Researcher: The target is anaerobic ribonucleoside-triphosphate reductase activating protein, with this sequence: MNILEVKNFDVVNGPGIRMSIWTAGCTNACKGCWSPHTWNPDQGQPLNEVMPDILKAVQNEHVEGISILGGDPFMGLMNSGDISILNLLNVLARYGKPIWVWTGYTFEQLVSKCEGDKFALEALSLIEVLVDGRFVESKKDMKLKWRGSSNQRVLDMAKSLVYGRPIVHVAYQ

The starting binder is a nanobody: QVQLQESGGGLVQAGGSLRLSCAASGSTISDYLAGWYRQAPGKQREFVAISTVLGTVYAGSVKGRFTISRDNAKNTVYLQMNSLEPEDTAVYYCNVREFTTRYWGQGTQVTVSA

Predicted structure:
Amino acid sequence: MNILEVKNFDVVNGPGIRMSIWTAGCTNACKGCWSPHTWNPDQGQPLNEVMPDILKAVQNEHVEGISILGGDPFMGLMNSGDISILNLLNVLARYGKPIWVWTGYTFEQLVSKCEGDKFALEALSLIEVLVDGRFVESKKDMKLKWRGSSNQRVLDMAKSLVYGRPIVHVAYQ
Amino acid sequence: QVQLQESGGGLVQAGGSLRLSCAASGSTISDYLAGWYRQAPGKQREFVAISTVLGTVYAGSVKGRFTISRDNAKNTVYLQMNSLEPEDTAVYYCNVREFTTRYWGQGTQVTVSA
């Protein structure tokens, strides 16, 4: 997994002041994609080289949460079984700050792909909010919070895992 | 408003077993994601196990030895720990999660001697 950028104080990608981590690589060449510059998985720097910067940023007392976005943070896991996203989530979860992840995969696709696979379920269990689904230009709606098209969802991951189905967060319906 | 109380910790020889319990009060935890974490001396708190309706998830270091379970009728979460090793020595914390809010118990000490 390569990292394009770490923003120490992000106020536009999730609620409050967050550290945001922009991953490289996306296989969803969505029409009208807002971030096509993130599609190349070979751009940026390896996660292990960026980790010291991430750990410094997450410990700042003014950082209220963590946002993981960019290309698709789940691309490696879904396509090749690369557990880099799981390793990142495990490290970050130790700091007790809410983790939001944006992905073009749906909750159902992530669960189905893994069919009892502990790696995908472990990764999902560490996420507080999942913004799931591909951007679909025909469903574009500029009034939506945290997402670009009406097919995308802002999921309460704790409840989704308790009930075994996608539960949309009541504040972001 | 959820209050958690762990019990069942203690001193045990390597290869032994312990069962940890986490009794919840103040709210029903059936709607909460429940799990166990641990903190060894000089280390950060780490994930041990989480129970979901889709399955159970374990840290690699405890897989096959530890079993999480929950009894919603008793408002309680359990951790069965078998084949204990000295490296399992830590304070074990129960955790439940409601959206972004995590509720923690006080912790229970587990010490595994050679």

Numbering is sequential along each chain, with no antibody scheme. Where does the nanobody sit?

Modeller: In the starting model, CDR1 and CDR2 cover helical surface around the target's Leu121, Ser125 and Leu161 to Tyr163. CDR3 reaches the neighbouring loops and strands, around the target's Glu128, Val129 and His169. All structures and binding effects here are computed, not measured.

Researcher: If we make F99A in the nanobody, do we lose affinity?

Modeller: Yes, predicted affinity falls. Phe99 in CDR3 rests against the target's Val129, Asp156 and His169, and with alanine there the complex cannot be placed reliably. Losing the ring's broad surface may be the cause. The starting design remains the parent sequence, the best so far, against which we compare each variant.

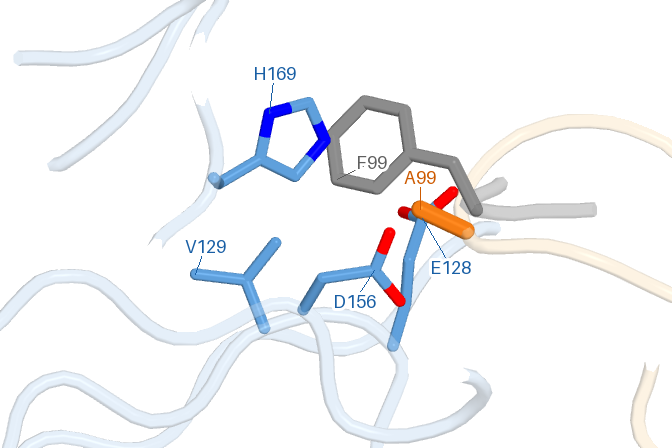
F99A, with the old side chain in gray, the new one in orange, and target residues Glu128, Val129, Asp156 and His169 in blue. Throughout, dashed lines are the polar contacts of just the one model drawn; a bond that most other predictions lack is treated as absent in the text.

Researcher: Rate V53K, F99A and R102H together as positive, negative or null for affinity.

Modeller: Positive, most likely. In CDR2, Lys53 keeps valine's backbone-to-backbone hydrogen bond with the target's Leu161 and its contact with Tyr163, while trading Val162 for Gly164. In CDR3, Ala99 touches only the target's His169, and His102 replaces arginine's salt bridge to the target's Glu128 with a hydrogen bond and close contact. Since F99A hurts alone, the other mutations presumably compensate, but we cannot divide the credit. All three enter the parent sequence.

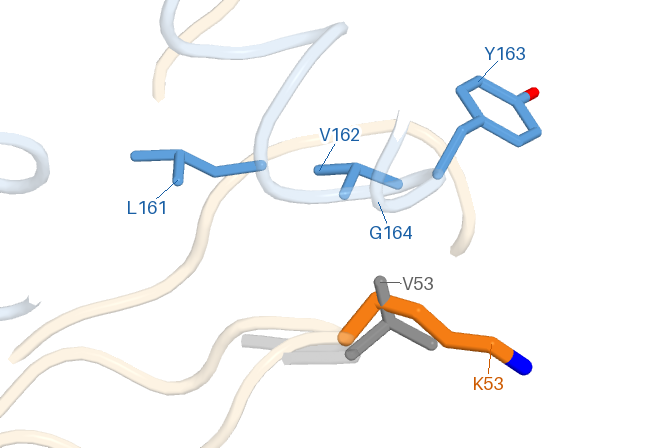
V53K beside the target's Leu161, Val162, Tyr163 and Gly164.

Researcher: Does K53M strengthen or weaken the complex with the target?

Modeller: It is predicted to weaken it greatly. Lys53 lies along the target's Tyr163 and Gly164, whereas the methionine variant finds no dependable binding position. Methionine is similarly long and flexible but uncharged. Lysine has no salt bridge to lose here, though, so the contacts leave the drop unexplained. Lys53 stays.

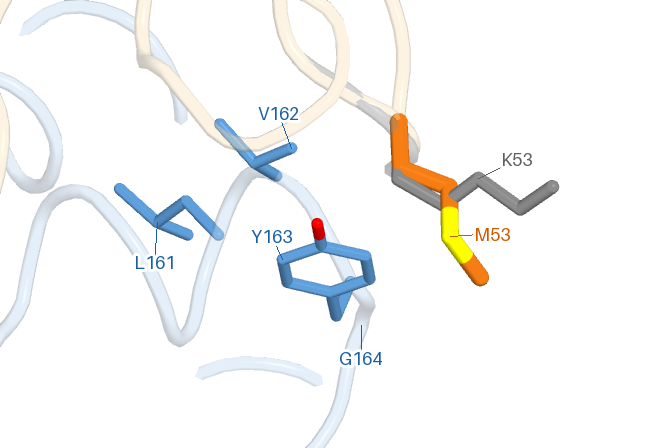
K53M with target residues Leu161 to Gly164.

Researcher: Pick the word for the Y58E variant's binding: stronger or weaker?

Modeller: Neither; the prediction is about equal. Tyr58 in CDR2 only grazes the target's Glu122, and glutamate makes no consistent contact. Elsewhere, the binder's Gln44 leaves the target's Arg94, Arg97 loses its hydrogen bond to the target's Ile127, and His102 fits less closely against the target's Glu128, all without evident cost. Position 58 seems peripheral, and we keep tyrosine.

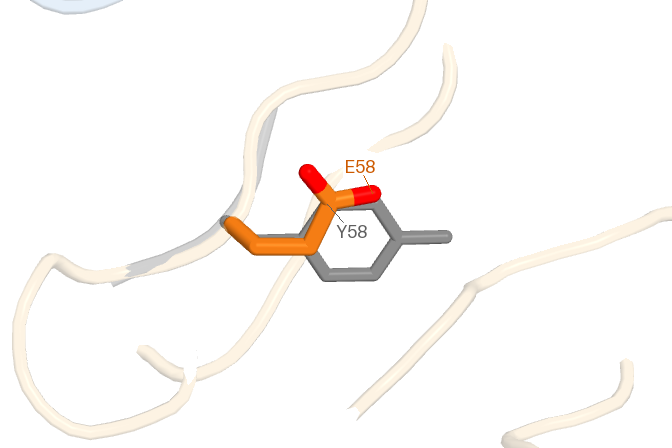
Y58E, with no target residue near enough to be drawn.

Researcher: Would K53H cost us affinity?

Modeller: Yes, a great deal, according to the prediction. The parent sequence has Lys53 backbone-bonded to the target's Leu161, but with histidine no convincing complex emerges. A rigid, mostly neutral ring might sit poorly beside the target's Tyr163. That would not account for methionine, however, and valine works in the starting design, so no simple rule of charge or size covers this position. We retain lysine.

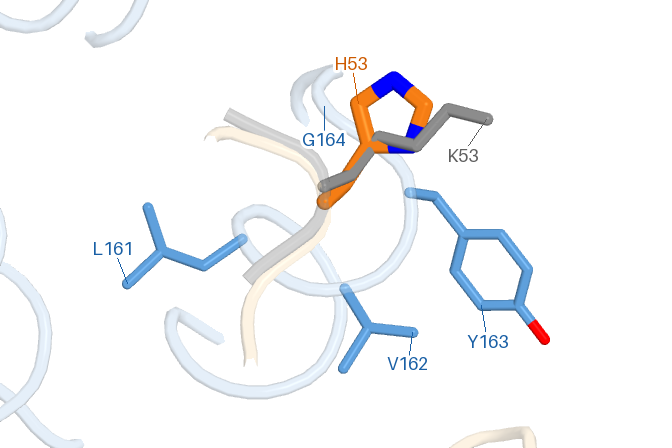
K53H next to the target's Leu161, Val162, Tyr163 and Gly164.

Researcher: Is the combination of D31W, I50S and A99N positive, negative or null?

Modeller: Strongly negative, most likely. In the parent sequence, Asp31 in CDR1 hydrogen-bonds to the target's Tyr163 and makes a backbone hydrogen bond with Lys159. Ile50 in CDR2 meets the target's Ser125, and Ala99 meets its His169. The variant has no trustworthy placement. It swaps a small acid for a bulky ring, shrinks position 50 and makes position 99 polar. Any of these could be responsible, and none is carried forward.

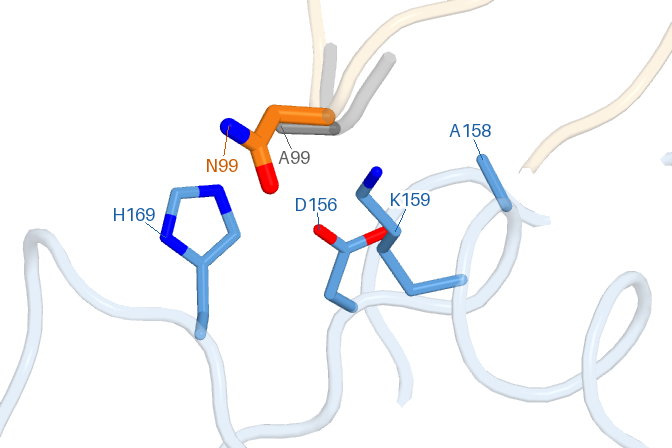
A99N, with the variant laid onto the earlier design's pose, near the target's Asp156, Ala158, Lys159 and His169.

Researcher: Does I50W make the complex stronger or weaker?

Modeller: Much weaker, as modelled. Ile50 sits against the target's Ser125, and with tryptophan the nanobody no longer settles into a clear position. Serine is small and this one belongs to a helix, so I infer that there is little room for a large double ring. Ile50 remains.

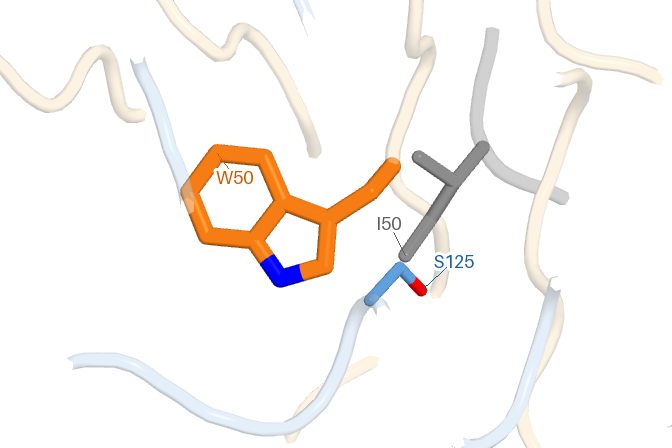
I50W facing the target's Ser125.

Researcher: Choose a word for binding with L33Q, I50L and T52P together: stronger or weaker?

Modeller: Weaker, by a wide predicted margin. Leu33 in CDR1 covers a hydrophobic patch formed by the target's Ala158, Leu161 and Val162. Thr52 in CDR2 also leans on that Leu161, and Ile50 on the target's Ser125. The variant's placement is unresolved. Glutamine brings a polar group to the greasy patch, leucine shifts the branching, and proline constrains the backbone next to Lys53. Each is a plausible cause, but none is isolated. The parent sequence is unchanged.

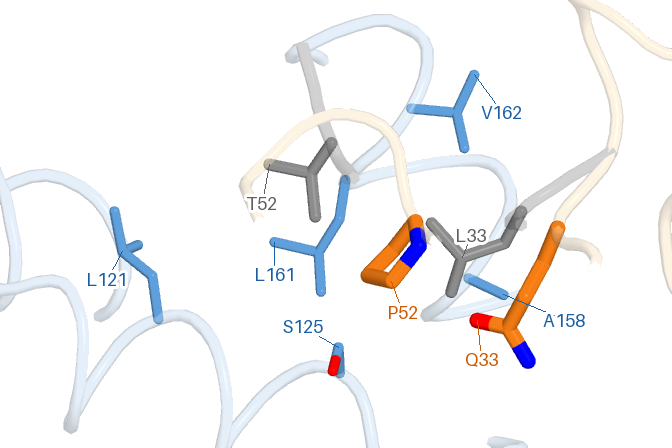
L33Q and T52P near the target's Leu121, Ser125, Ala158, Leu161 and Val162.

Researcher: If we make R97V, does affinity drop?

Modeller: Yes, the predicted drop is steep. Arg97 in CDR3 hydrogen-bonds to the backbone of the target's Ser125 and Ile127 and lies against Ala158. Valine has neither the reach nor any side-chain hydrogen-bond donor, which probably explains why the variant has no reliable docking position. Arginine stays.

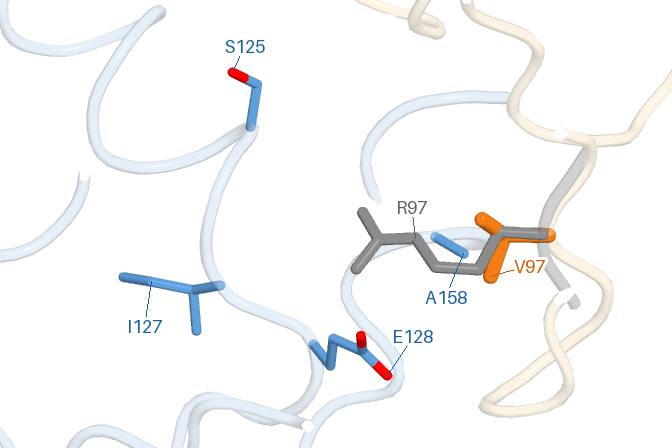
R97V, with the variant laid onto the earlier design's pose, beside the target's Ser125, Ile127, Glu128 and Ala158.

Researcher: How would you rate T100N: positive, negative or null?

Modeller: Null, most likely. The binder's Thr100, in CDR3, just brushes the target's Trp100, Glu128 and Val129. Asparagine sits more firmly against that Glu128, while the binder's His102 loses its own snug fit there. One short polar side chain replaces another, and the contact changes may simply cancel. We keep threonine.

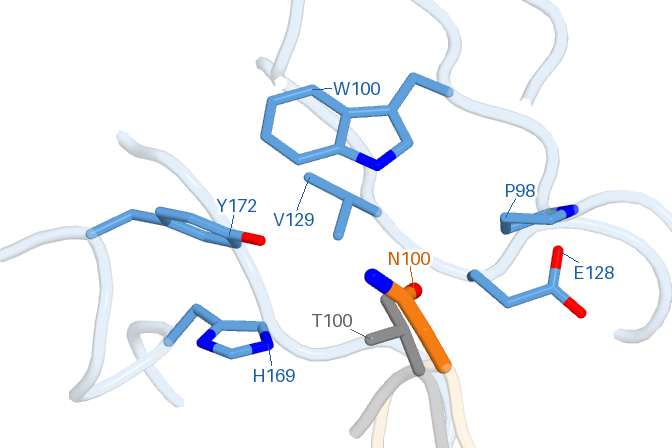
T100N among the target's Pro98, Trp100, Glu128, Val129, His169 and Tyr172.

Researcher: Does T56D strengthen or weaken the complex?

Modeller: The prediction is that it strengthens it. Thr56 in CDR2 has no lasting contact with the target, whereas aspartate comes just within reach of the target's Lys118. Attraction between opposite charges could help, but the contact is faint and the binder's Ala99 also slips away from the target's His169, so the explanation is tentative. Asp56 joins the parent sequence.

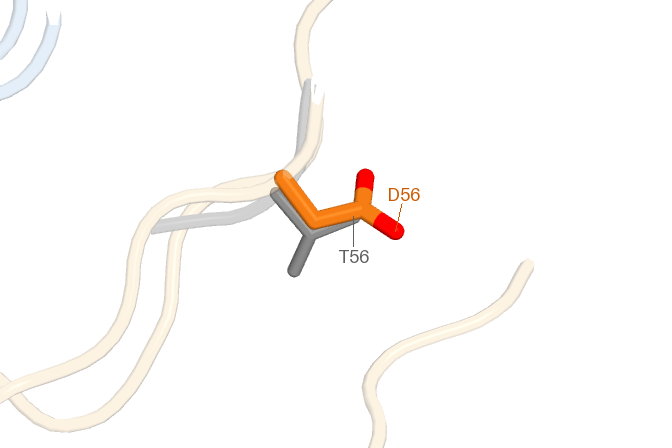
T56D, with no target residue close enough to appear.

Researcher: Which word fits the T100E variant's binding, stronger or weaker?

Modeller: Stronger, in the model. In the current parent sequence, Thr100 only skims the target's Glu128. Glutamate lies against the target's Pro98, Glu128 and Val129 and hydrogen-bonds to its Trp100 and His169. The binder's Asp31 also gains close contact with the target's Tyr163. Glutamate's length probably lets it reach ring NH groups that threonine and asparagine miss, outweighing any repulsion from the target's Glu128. Glu100 is carried forward.

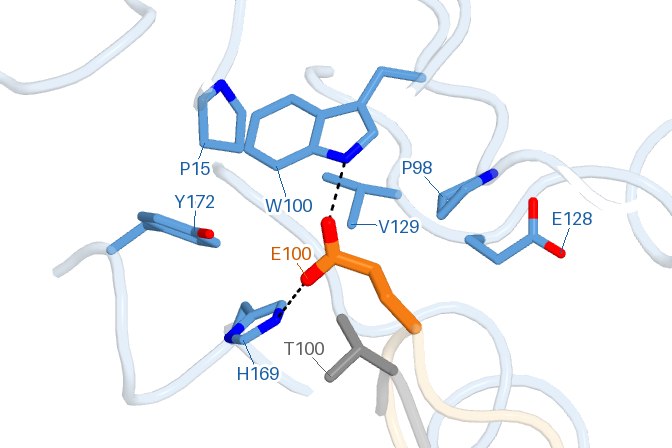
T100E surrounded by target residues including Pro98, Trp100, Glu128, Val129 and His169.

Researcher: With I50T, do we lose affinity?

Modeller: No, predicted affinity is kept. Threonine rests against the target's Ser125 just as isoleucine does. Both branch at the beta carbon, which suggests that compact shape matters more here than a fully hydrophobic side chain. With nothing gained, the parent sequence keeps Ile50.

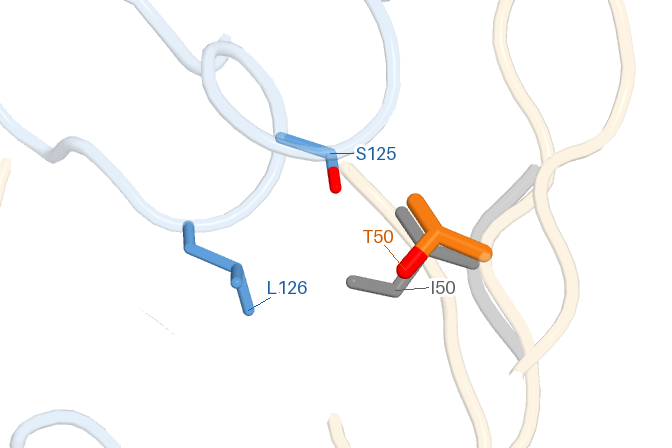
I50T beside the target's Ser125 and Leu126.

Researcher: Rate I50V as positive, negative or null for affinity.

Modeller: Probably null. Valine is a carbon shorter than isoleucine, and its contact with the target's Ser125 becomes marginal at no apparent cost. This fits a position that accepts small beta-branched residues but not tryptophan's bulk. Serine and leucine appear only alongside other mutations, so they cannot test that idea. Isoleucine stays.

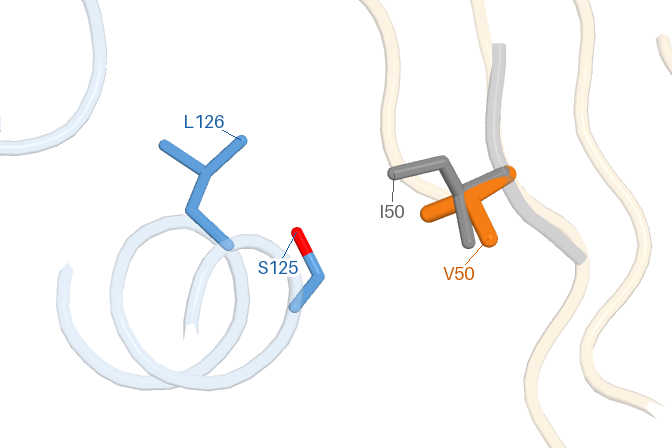
I50V with the target's Ser125 and Leu126.

Researcher: Is the complex strengthened or weakened by T52D?

Modeller: Weakened, and sharply so in the prediction. Thr52 lies against the target's Leu161. With aspartate, the nanobody adopts a different pose, in which Asp52 touches and hydrogen-bonds to the target's His62 and sits near the like charge of Glu61. A carboxylate is costly to bury against leucine, which may be why the original arrangement is lost. We keep Thr52.

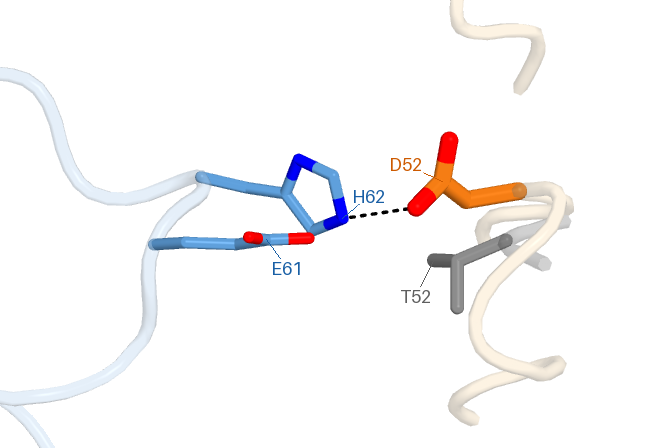
T52D, with the old binder laid onto the new pose, near the target's Glu61 and His62.

Researcher: Pick the word for the R97L variant's binding: stronger or weaker?

Modeller: Far weaker is the prediction. In this parent sequence, Arg97 bonds to the backbone of the target's Ser125 and Ile127, contacts Ala158 and Glu128, and forms a salt bridge with the latter. Leucine yields no well-defined complex. It is longer than valine but equally unable to make those polar interactions, so both results point to arginine's charged, hydrogen-bonding tip. Arg97 is retained.

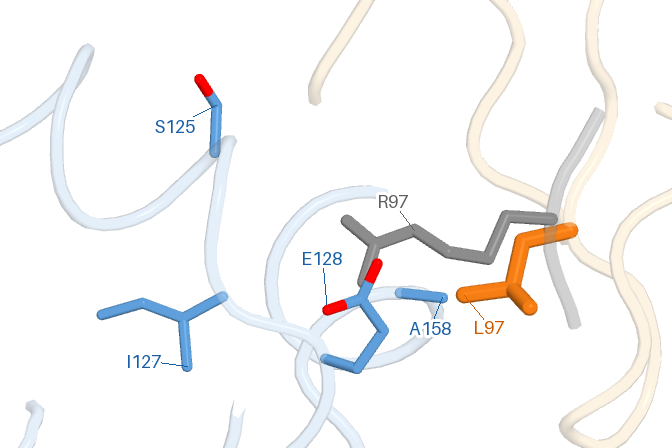
R97L, with the variant laid onto the earlier design's pose, near the target's Ser125, Ile127, Glu128 and Ala158.

Researcher: Which design is best overall?

Modeller: The one carrying V53K, T56D, F99A, T100E and R102H: QVQLQESGGGLVQAGGSLRLSCAASGSTISDYLAGWYRQAPGKQREFVAISTKLGDVYAGSVKGRFTISRDNAKNTVYLQMNSLEPEDTAVYYCNVREAETHYWGQGTQVTVSA

Its interface is modelled with confidence, and it is predicted to bind far better than the starting design.

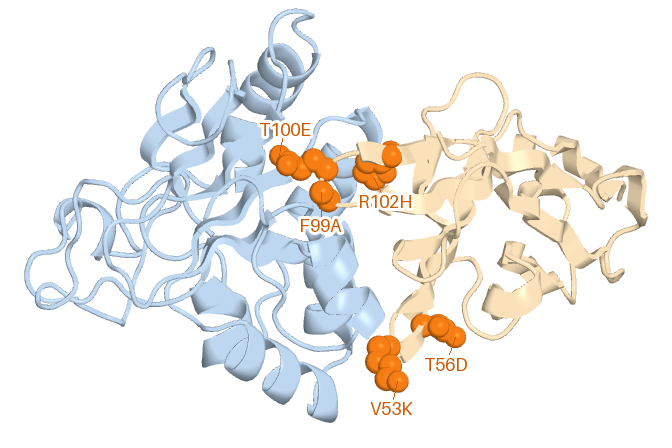
The whole final complex, with the target in pale blue, the binder in pale orange and the side chains that differ from the start as orange spheres.

Researcher: What does this target want from a binder?

Modeller: The predictions favor a polar CDR3, with Arg97 reaching the target's Ser125 and Ile127 backbone and its Glu128, and Glu100 reaching the target's Trp100 and His169. His102 also bonds to the target's Glu128, though its separate contribution is unknown.

Around the target's Leu161, they favor uncharged Thr52 and the backbone hydrogen bond from position 53, where lysine does much better than methionine or histidine. The binder's Leu33, Leu54 and Val57 supply hydrophobic contacts and Asp31 bonds to the target's Tyr163, but none is tested alone. Position 50 suits a compact beta-branched residue, position 56 prefers aspartate to threonine, and position 58 tolerates tyrosine or glutamate.

The predictions argue against aliphatic replacements for Arg97, tryptophan at 50, aspartate at 52, and trimming Phe99 to alanine without the accompanying mutations at 53 and 102.